# Shaping a nanobody against a gluconate 2-dehydrogenase subunit 3 family protein

The surface this nanobody covers is a cluster of helices and flanking loops, rich in charged side chains with hydrophobic ones in between. It belongs to a gluconate 2-dehydrogenase subunit 3 family protein from Bradymonadales. All structures and outcomes here are computed from models of the interface, not measured.

Target: MKRRTFLRTTALATPALLLSAASLRIGLGWWDQRPDRAFLTLSPREVTICQAICDALYPGDHLGMPPGLDVGVVEAVDDYLAHIPADTAQLLRLLLHAIDDFASLATLPPAAFAERSRAQRQAILRAWDTSTFNARQDAFKALKMIFAMGYCEAPRVLRAAGIDYTCGDWQ

Starting nanobody: QVQLVESGGGLVQPRGSLRLSCAASGFTFSYYIMSWYRQAPGKEREMVSTIFPSGRSTNYSDSVKGRFTISRDNAKNTVYLHMNSLKPEDTAVYYCNAPGYRNSPWGQGTQVTVSS

Folding the sequences together gives this model.
């Protein structure tokens, strides 16, 4: 991240004193994690979270649909984030961490999203998808759409989908 | 450079057992899902099992569930597939891969043959 001057200005304008937990995570470098060598935008932890989301949304073997992990969805998400405004990409990356850390704290034993079973991860994502808190629901719907675009553009998915299947829905 | 080297295959009798190993190098192994795949002659390569970075979350295809166990050792950068109750239908070349790692290469695989 060679353009940190803008980030420093934005971080200083954040009401960190009112929401100190978020400010502490930014100050501890949560925001500035470097991408893994193979990726354009996603840090290694963010790749793990994306893999966990992708596996939960598109596990495969439903109506002959391929698993999302096999058709390059995580790579497509990374490519998308590299080509949208940096501020928007950073907010979406923060949402990945929020799903991983905060949504998972509501269950026993406490565990990060990416460490849970597929069934547990699906239940967590469904709670986000159906949340009565508009900000939470809207944020997840945006993220879900990015994953769906990555899945639906894959040739194997298009061939498997046929005319009667709505591409991008949950499996 | 990323390398994935599968080993431990062989000829085994029905209902027998084998333990496959996959040695990984060239990337930070502990960050990524690892998966075992298999490809029988004339068929597409299919994912048979996955394991998440901590080793605590795993998935299996219906065809191998209850018979195969995936595990990993992050200190040794190695993923394993313990195969029990083998059937002739399990005959294939077995591969490991890191499906979430961009452009993860395929190794040569290891042949598993279950005799009839």
């Amino acid at each position: 991240m060679k353009r940190r001057t803008f980030l420093r200005t934005t971080a200083l304008a954040t009401p960190a004193l009112l929401l100190s937990a978020a400010s502490l995570r930014i100050g501890l470098g949560w925001w500035d994690q470097r991408p893994d060598r193979a990726f354009l935008t996603l840090s290694p932890r963010e790749v793990t979270i994306c893999q966990a989301i992708c596996d939960a949304l598109y596990p495969g073997d439903h109506l002959g649909m391929p698993p999302g992990l096999d058709v390059g969805v995580v790579e497509a998400v990374d490519d998308y984030l590299a080509h949208i405004p940096a501020d928007t990409a950073q907010l979406l990356r923060l949402l990945l961490h929020a799903i991983d850390d905060f949504a998972s704290l509501a269950t026993l034993p406490p565990a990060a999203f990416a460490e849970r079973s597929r069934a547990q991860r699906q239940a967590i994502l469904r709670a986000w998808d159906t949340s009565t808190f508009n900000a939470r629901q809207d944020a997840f719907k945006a993220l879900k759409m990015i994953f769906a675009m990555g899945y639906c553009e894959a040739p194997r998915v298009l061939r498997a989908a046929g005319i009667d299947y709505t591409c991008g829905d949950w499996q | 450079q990323v390398q994935l080297v599968e080993s431990g295959g062989g000829l085994v009798q029905p209902r027998g057992s084998l333990r496959l190993s996959c040695a990984a190098s060239g990337f930070t192994f502990s960050y990524y899902i690892m998966s075992w795949y298999r490809q029988a002659p004339g068929k597409e390569r299919e994912m048979v099992s996955t394991i998440f970075p901590s080793g605590r979350s795993t998935n299996y295809s219906d065809s191998v569930k209850g018979r195969f166990t995936i595990s990993r050792d992050n200190a040794k950068n190695t993923v394993y597939l313990h195969m029990n109750s083998l059937k002739p239908e399990d005959t294939a070349v077995y591969y490991c891969n890191a499906p979430g790692y961009r452009n993860s290469p395929w190794g040569q695989g290891t042949q598993v043959t279950v005799s009839s």

Numbering runs sequentially along each chain rather than following an antibody scheme. Every replacement is in the nanobody, and each design is built from and compared with the running best, initially the starting sequence.

1. R56S replaces a CDR2 arginine that forms a salt bridge with target E115. Predicted binding is about the same, so the running best stands. The serine hydrogen-bonds to E115 and its backbone, and binder S54 adds a bond to E115, which may offset the lost charge pair.

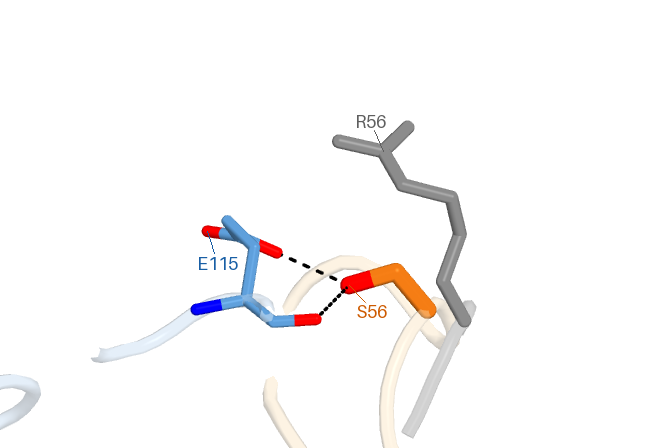
R56S beside target E115, with the old side chain gray, the new one orange and target residues blue. The close-ups each come from a single predicted structure, whose polar contacts are dashed; only those that persist from model to model count as bonds in the text.

2. P53S/R56Y/G100Y changes CDR2's contacts with target T48 and E115, plus a CDR3 glycine that grazes target F39, V47 and Q51. Predicted binding is far weaker, and no reliable pose emerges. Losing proline's rigidity or crowding the glycine's space could be responsible, but the effects cannot be separated.

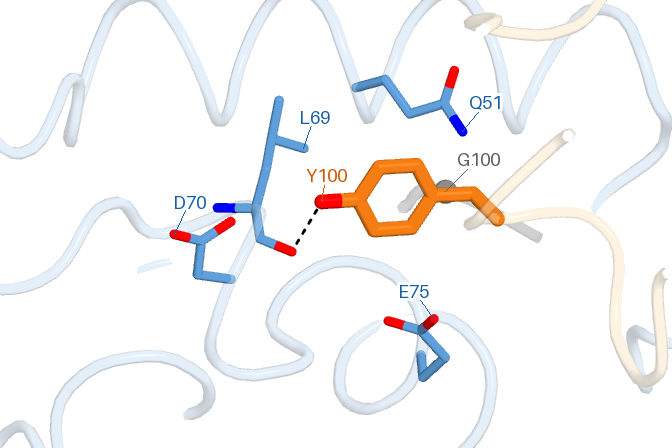
G100Y with target Q51, L69, D70 and E75.

3. F52W enlarges a CDR2 ring resting against target A52, D55 and R121. The design is set aside with weaker predicted binding. Tryptophan keeps those partners, but binder R56 loses its salt bridge to E115 while S54 gains a hydrogen bond there. The larger ring may nudge the loop.

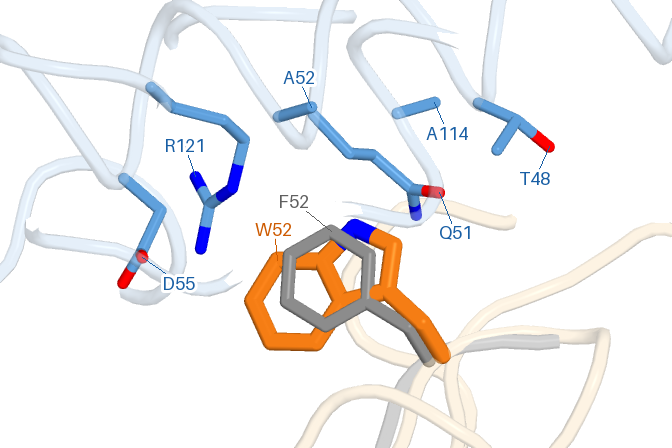
F52W among target T48, Q51, A52, D55, A114 and R121.

4. F52M/R56S/S57N alters that ring, the salt bridge to E115 and a serine bonded to the target's R116 backbone. Predicted binding is stronger, making this the running best. Methionine lies against target A52, A114 and R121, while the asparagine bonds to the backbone of E115, R116 and S117, and the serine again engages E115. Since R56S alone changed little, the flexible methionine, the amide's backbone bonds or the combination probably explains the gain.

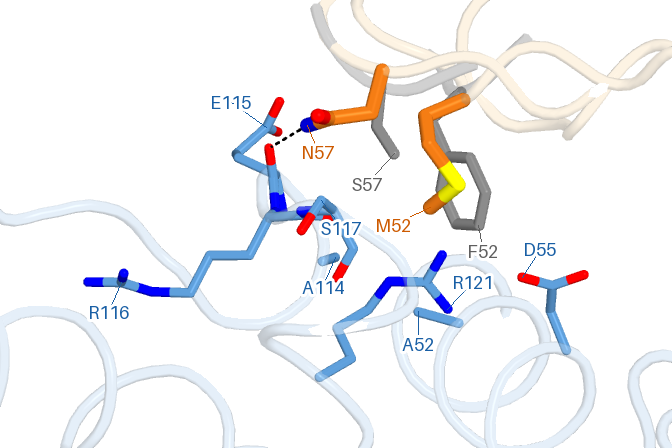
S57N and F52M with target A52, D55, A114, E115, R116, S117 and R121.

5. I33T/S56R/G100L changes a CDR1 isoleucine nestled against target Q51 and L69, the serine bonded to E115, and the glycine skimming the surface near Q51. The result is much weaker predicted binding, without a dependable pose. The starting design accommodated arginine at 56, so suspicion falls more on the polar threonine or the bulky leucine.

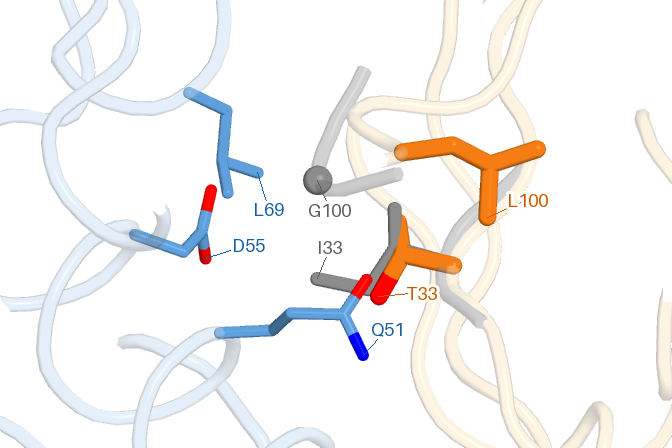
G100L and I33T overlaid on the earlier design's pose, with target Q51, D55 and L69.

6. Y32W/S56N/N59Q replaces a CDR1 tyrosine that bonds to target D36 and touches F39 and V47, along with CDR2 residues contacting E115 and R118. Predicted binding is far weaker, and the model cannot place the nanobody with confidence. Tryptophan lacks the tyrosine's hydroxyl, a plausible but unisolated cause.

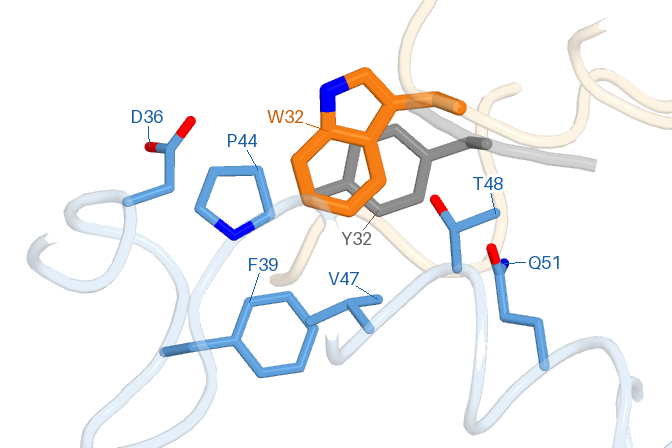
Y32W with target D36, F39, P44, V47, T48 and Q51.

7. R102A shortens a CDR3 arginine that forms salt bridges with target D78 and D79 and bonds to the backbone of A38 and E75. This single replacement makes predicted binding much weaker. Alanine still touches A38, F39 and E75, but the salt bridges and hydrogen bonds vanish. The acidic patch appears to reward a long, positive side chain.

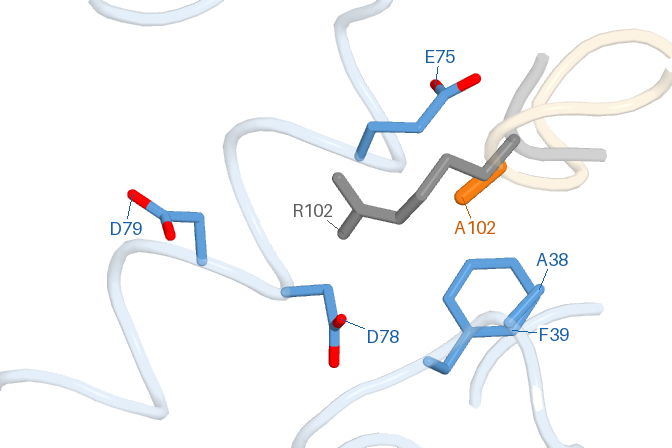
R102A with target A38, F39, E75, D78 and D79.

8. I33H puts a polar ring in place of the isoleucine against target Q51 and L69. Predicted binding ends up far weaker. The pose shifts, histidine finds no lasting partner, and CDR2 loses contacts with target R121 and E115. The ring seems to fit this spot poorly in shape or polarity.

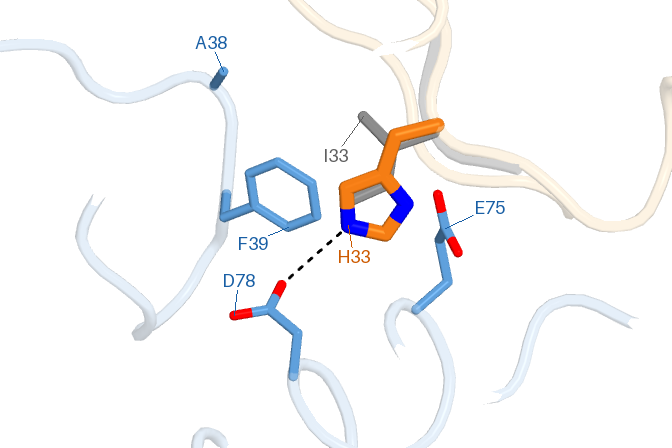
I33H, with the old binder overlaid on the new pose, and target A38, F39, E75 and D78.

9. I33V trims one carbon from the same isoleucine beside target Q51 and L69. With stronger predicted binding, this becomes the running best. Valine keeps the same packing and the backbone hydrogen bond to Q51, so the contacts do not explain the gain. It may simply fit more comfortably.

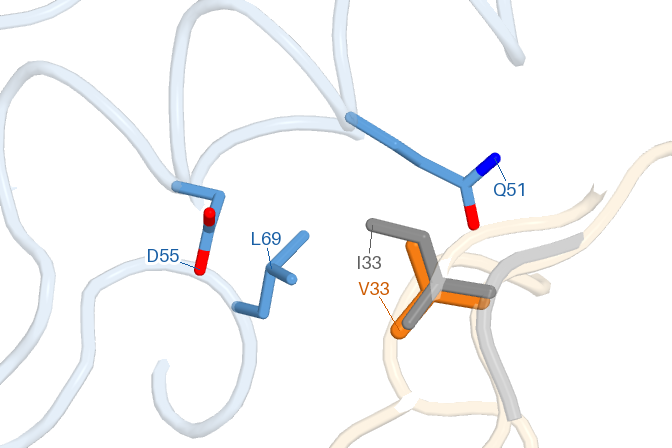
I33V with target Q51, D55 and L69.

10. V33S makes the valine against target Q51 and L69 smaller and polar. Predicted binding is weaker by a wide margin. Serine adds a hydrogen bond to Q51 but gives up the packing against both residues, and binder M52 loses touch with target R121. Hydrophobic contact seems worth more here than the extra bond.

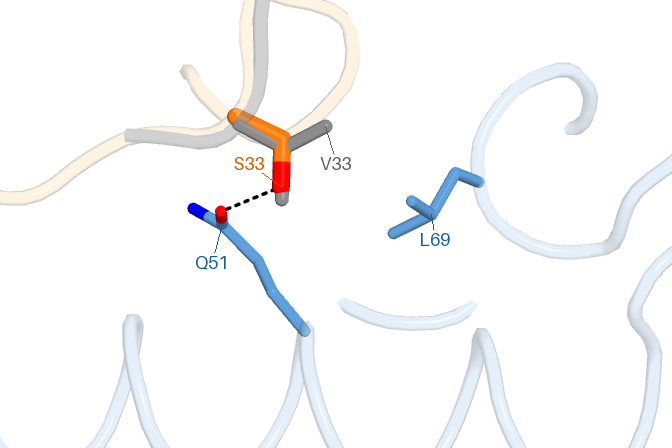
V33S with target Q51 and L69.

11. S54G/S56N/R102G changes two CDR2 serines, one bonded to target E115 and one brushing it, and the arginine paired with D78 and D79. Predicted binding comes out weaker. Position 54 now only grazes E115, N56 has no stable partner, and G102 makes just a backbone bond to target E75. The missing salt bridges probably contribute, though the contacts do not explain why the drop is milder than with R102A.

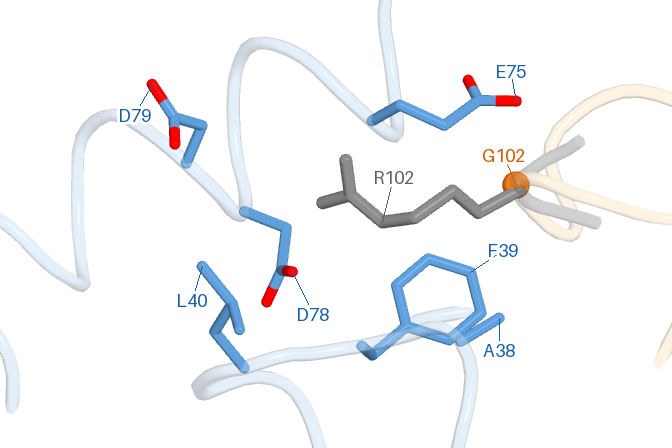
R102G with target A38, F39, L40, E75, D78 and D79.

12. T50Q/S54T/N59D alters three CDR2 residues: a threonine just reaching target R118, a serine bonded to E115 and an asparagine bonded to R118. Predicted binding is stronger, and all three carry forward into the running best. Glutamine hydrogen-bonds to target D55, threonine rests on E115, and aspartate forms a salt bridge with R118. Longer reach and complementary charge are plausible reasons, though no replacement is tested alone.

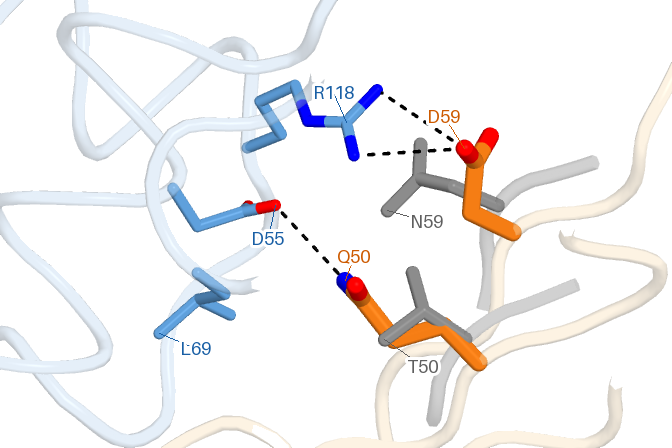
N59D and T50Q with target D55, L69 and R118.

13. Y31W/N57L/Y101M replaces a CDR1 tyrosine lying on target P44 and R45, the asparagine bonded to the E115–S117 backbone, and a CDR3 tyrosine covering target D36, A38 and F39. No trustworthy pose results, and predicted binding is far weaker. Leucine cannot make the amide's hydrogen bonds, but either tyrosine could matter as much.

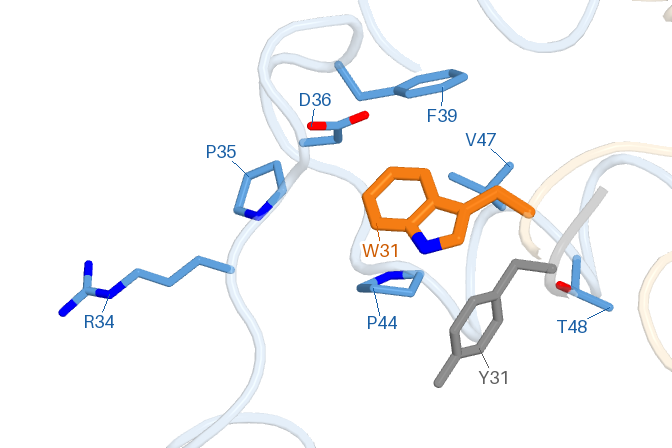
Y31W with target R34, P35, D36, F39, P44, V47 and T48.

14. M52I swaps the methionine against target A52 and R121 for a similarly sized hydrophobic residue. Predicted binding is much weaker, with the pose left uncertain. Isoleucine branches right beside the backbone, unlike methionine, phenylalanine or tryptophan, which may explain why it alone among them unsettles the complex.

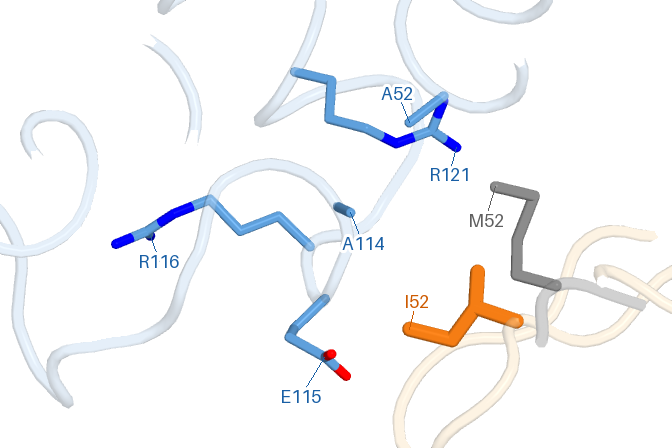
M52I with target A52, A114, E115, R116 and R121.

15. Y31I/D59T/N103F changes the tyrosine on target P44 and R45, the aspartate paired with R118, and a CDR3 asparagine skimming E75. The outcome is far weaker predicted binding. In a shifted pose, isoleucine only brushes target T48 and Q51, and neither T59 nor F103 holds a contact. Losing both the ring and the salt bridge may loosen the fit.

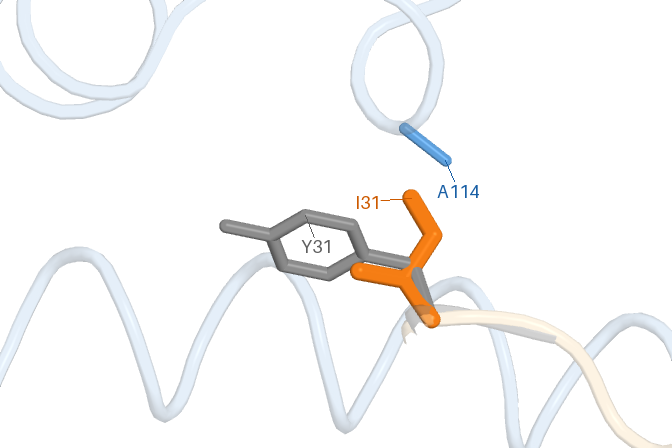
Y31I, with the old binder overlaid on the new pose, and target A114.

16. Y31H/V33F/N57F replaces that same tyrosine, the valine against target Q51 and L69, and the asparagine bonded to the E115–S117 backbone. Predicted binding is far weaker. Histidine keeps target P44 but loses R45, and F57 touches the loop without hydrogen-bonding. F33 spreads onto target A52 and D55, perhaps displacing binder Q50, whose bond to D55 disappears.

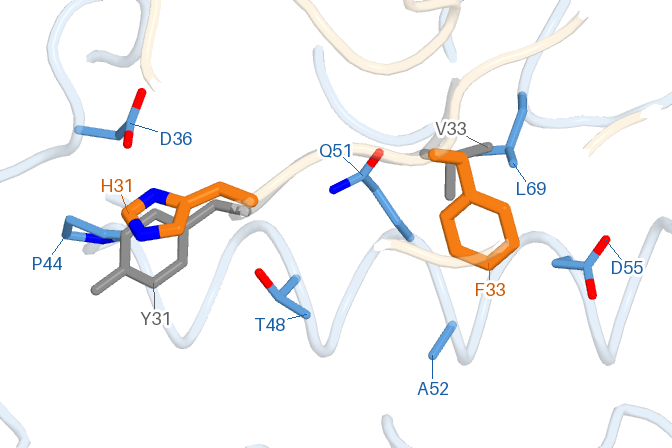
Y31H and V33F with target D36, P44, T48, Q51, A52, D55 and L69.

The overall best is design 12, which carries I33V/T50Q/F52M/S54T/R56S/S57N/N59D. Its modelled interface is confident, and its predicted binding is far stronger than the starting nanobody's.

Final nanobody: QVQLVESGGGLVQPRGSLRLSCAASGFTFSYYVMSWYRQAPGKEREMVSQIMPTGSNTDYSDSVKGRFTISRDNAKNTVYLHMNSLKPEDTAVYYCNAPGYRNSPWGQGTQVTVSS

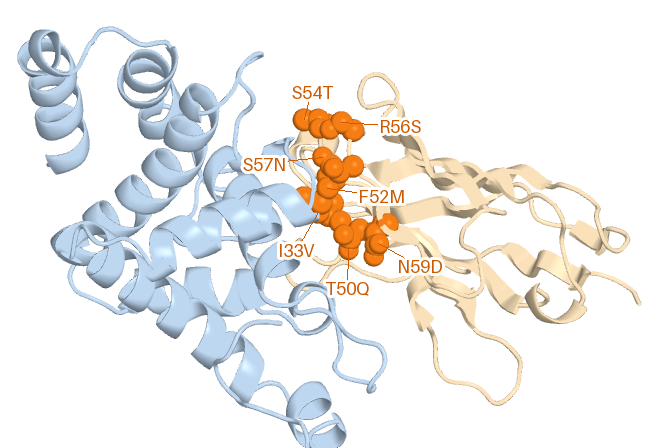
The whole final complex, with the target pale blue, the binder pale orange and side chains that differ from the start as orange spheres.

For this target, single replacements give the clearest guidance. The predictions favor arginine at binder 102 facing target D78 and D79, a compact hydrophobic residue at 33 against Q51 and L69, and a hydrophobic side chain at 52 against A52 and R121. Valine and methionine fill those last two spots in the best design. Avoid removing the charge at 102, serine or histidine at 33, and isoleucine or tryptophan at 52.

On the evidence of combined replacements, the predictions also favor polar partners in CDR2: glutamine at 50 for target D55, asparagine at 57 for the E115–S117 backbone, and aspartate at 59 for R118. Position 56 accepts serine or arginine. Binder Y31, Y32, P53, G100 and Y101 look best left alone, although each was changed only alongside other residues.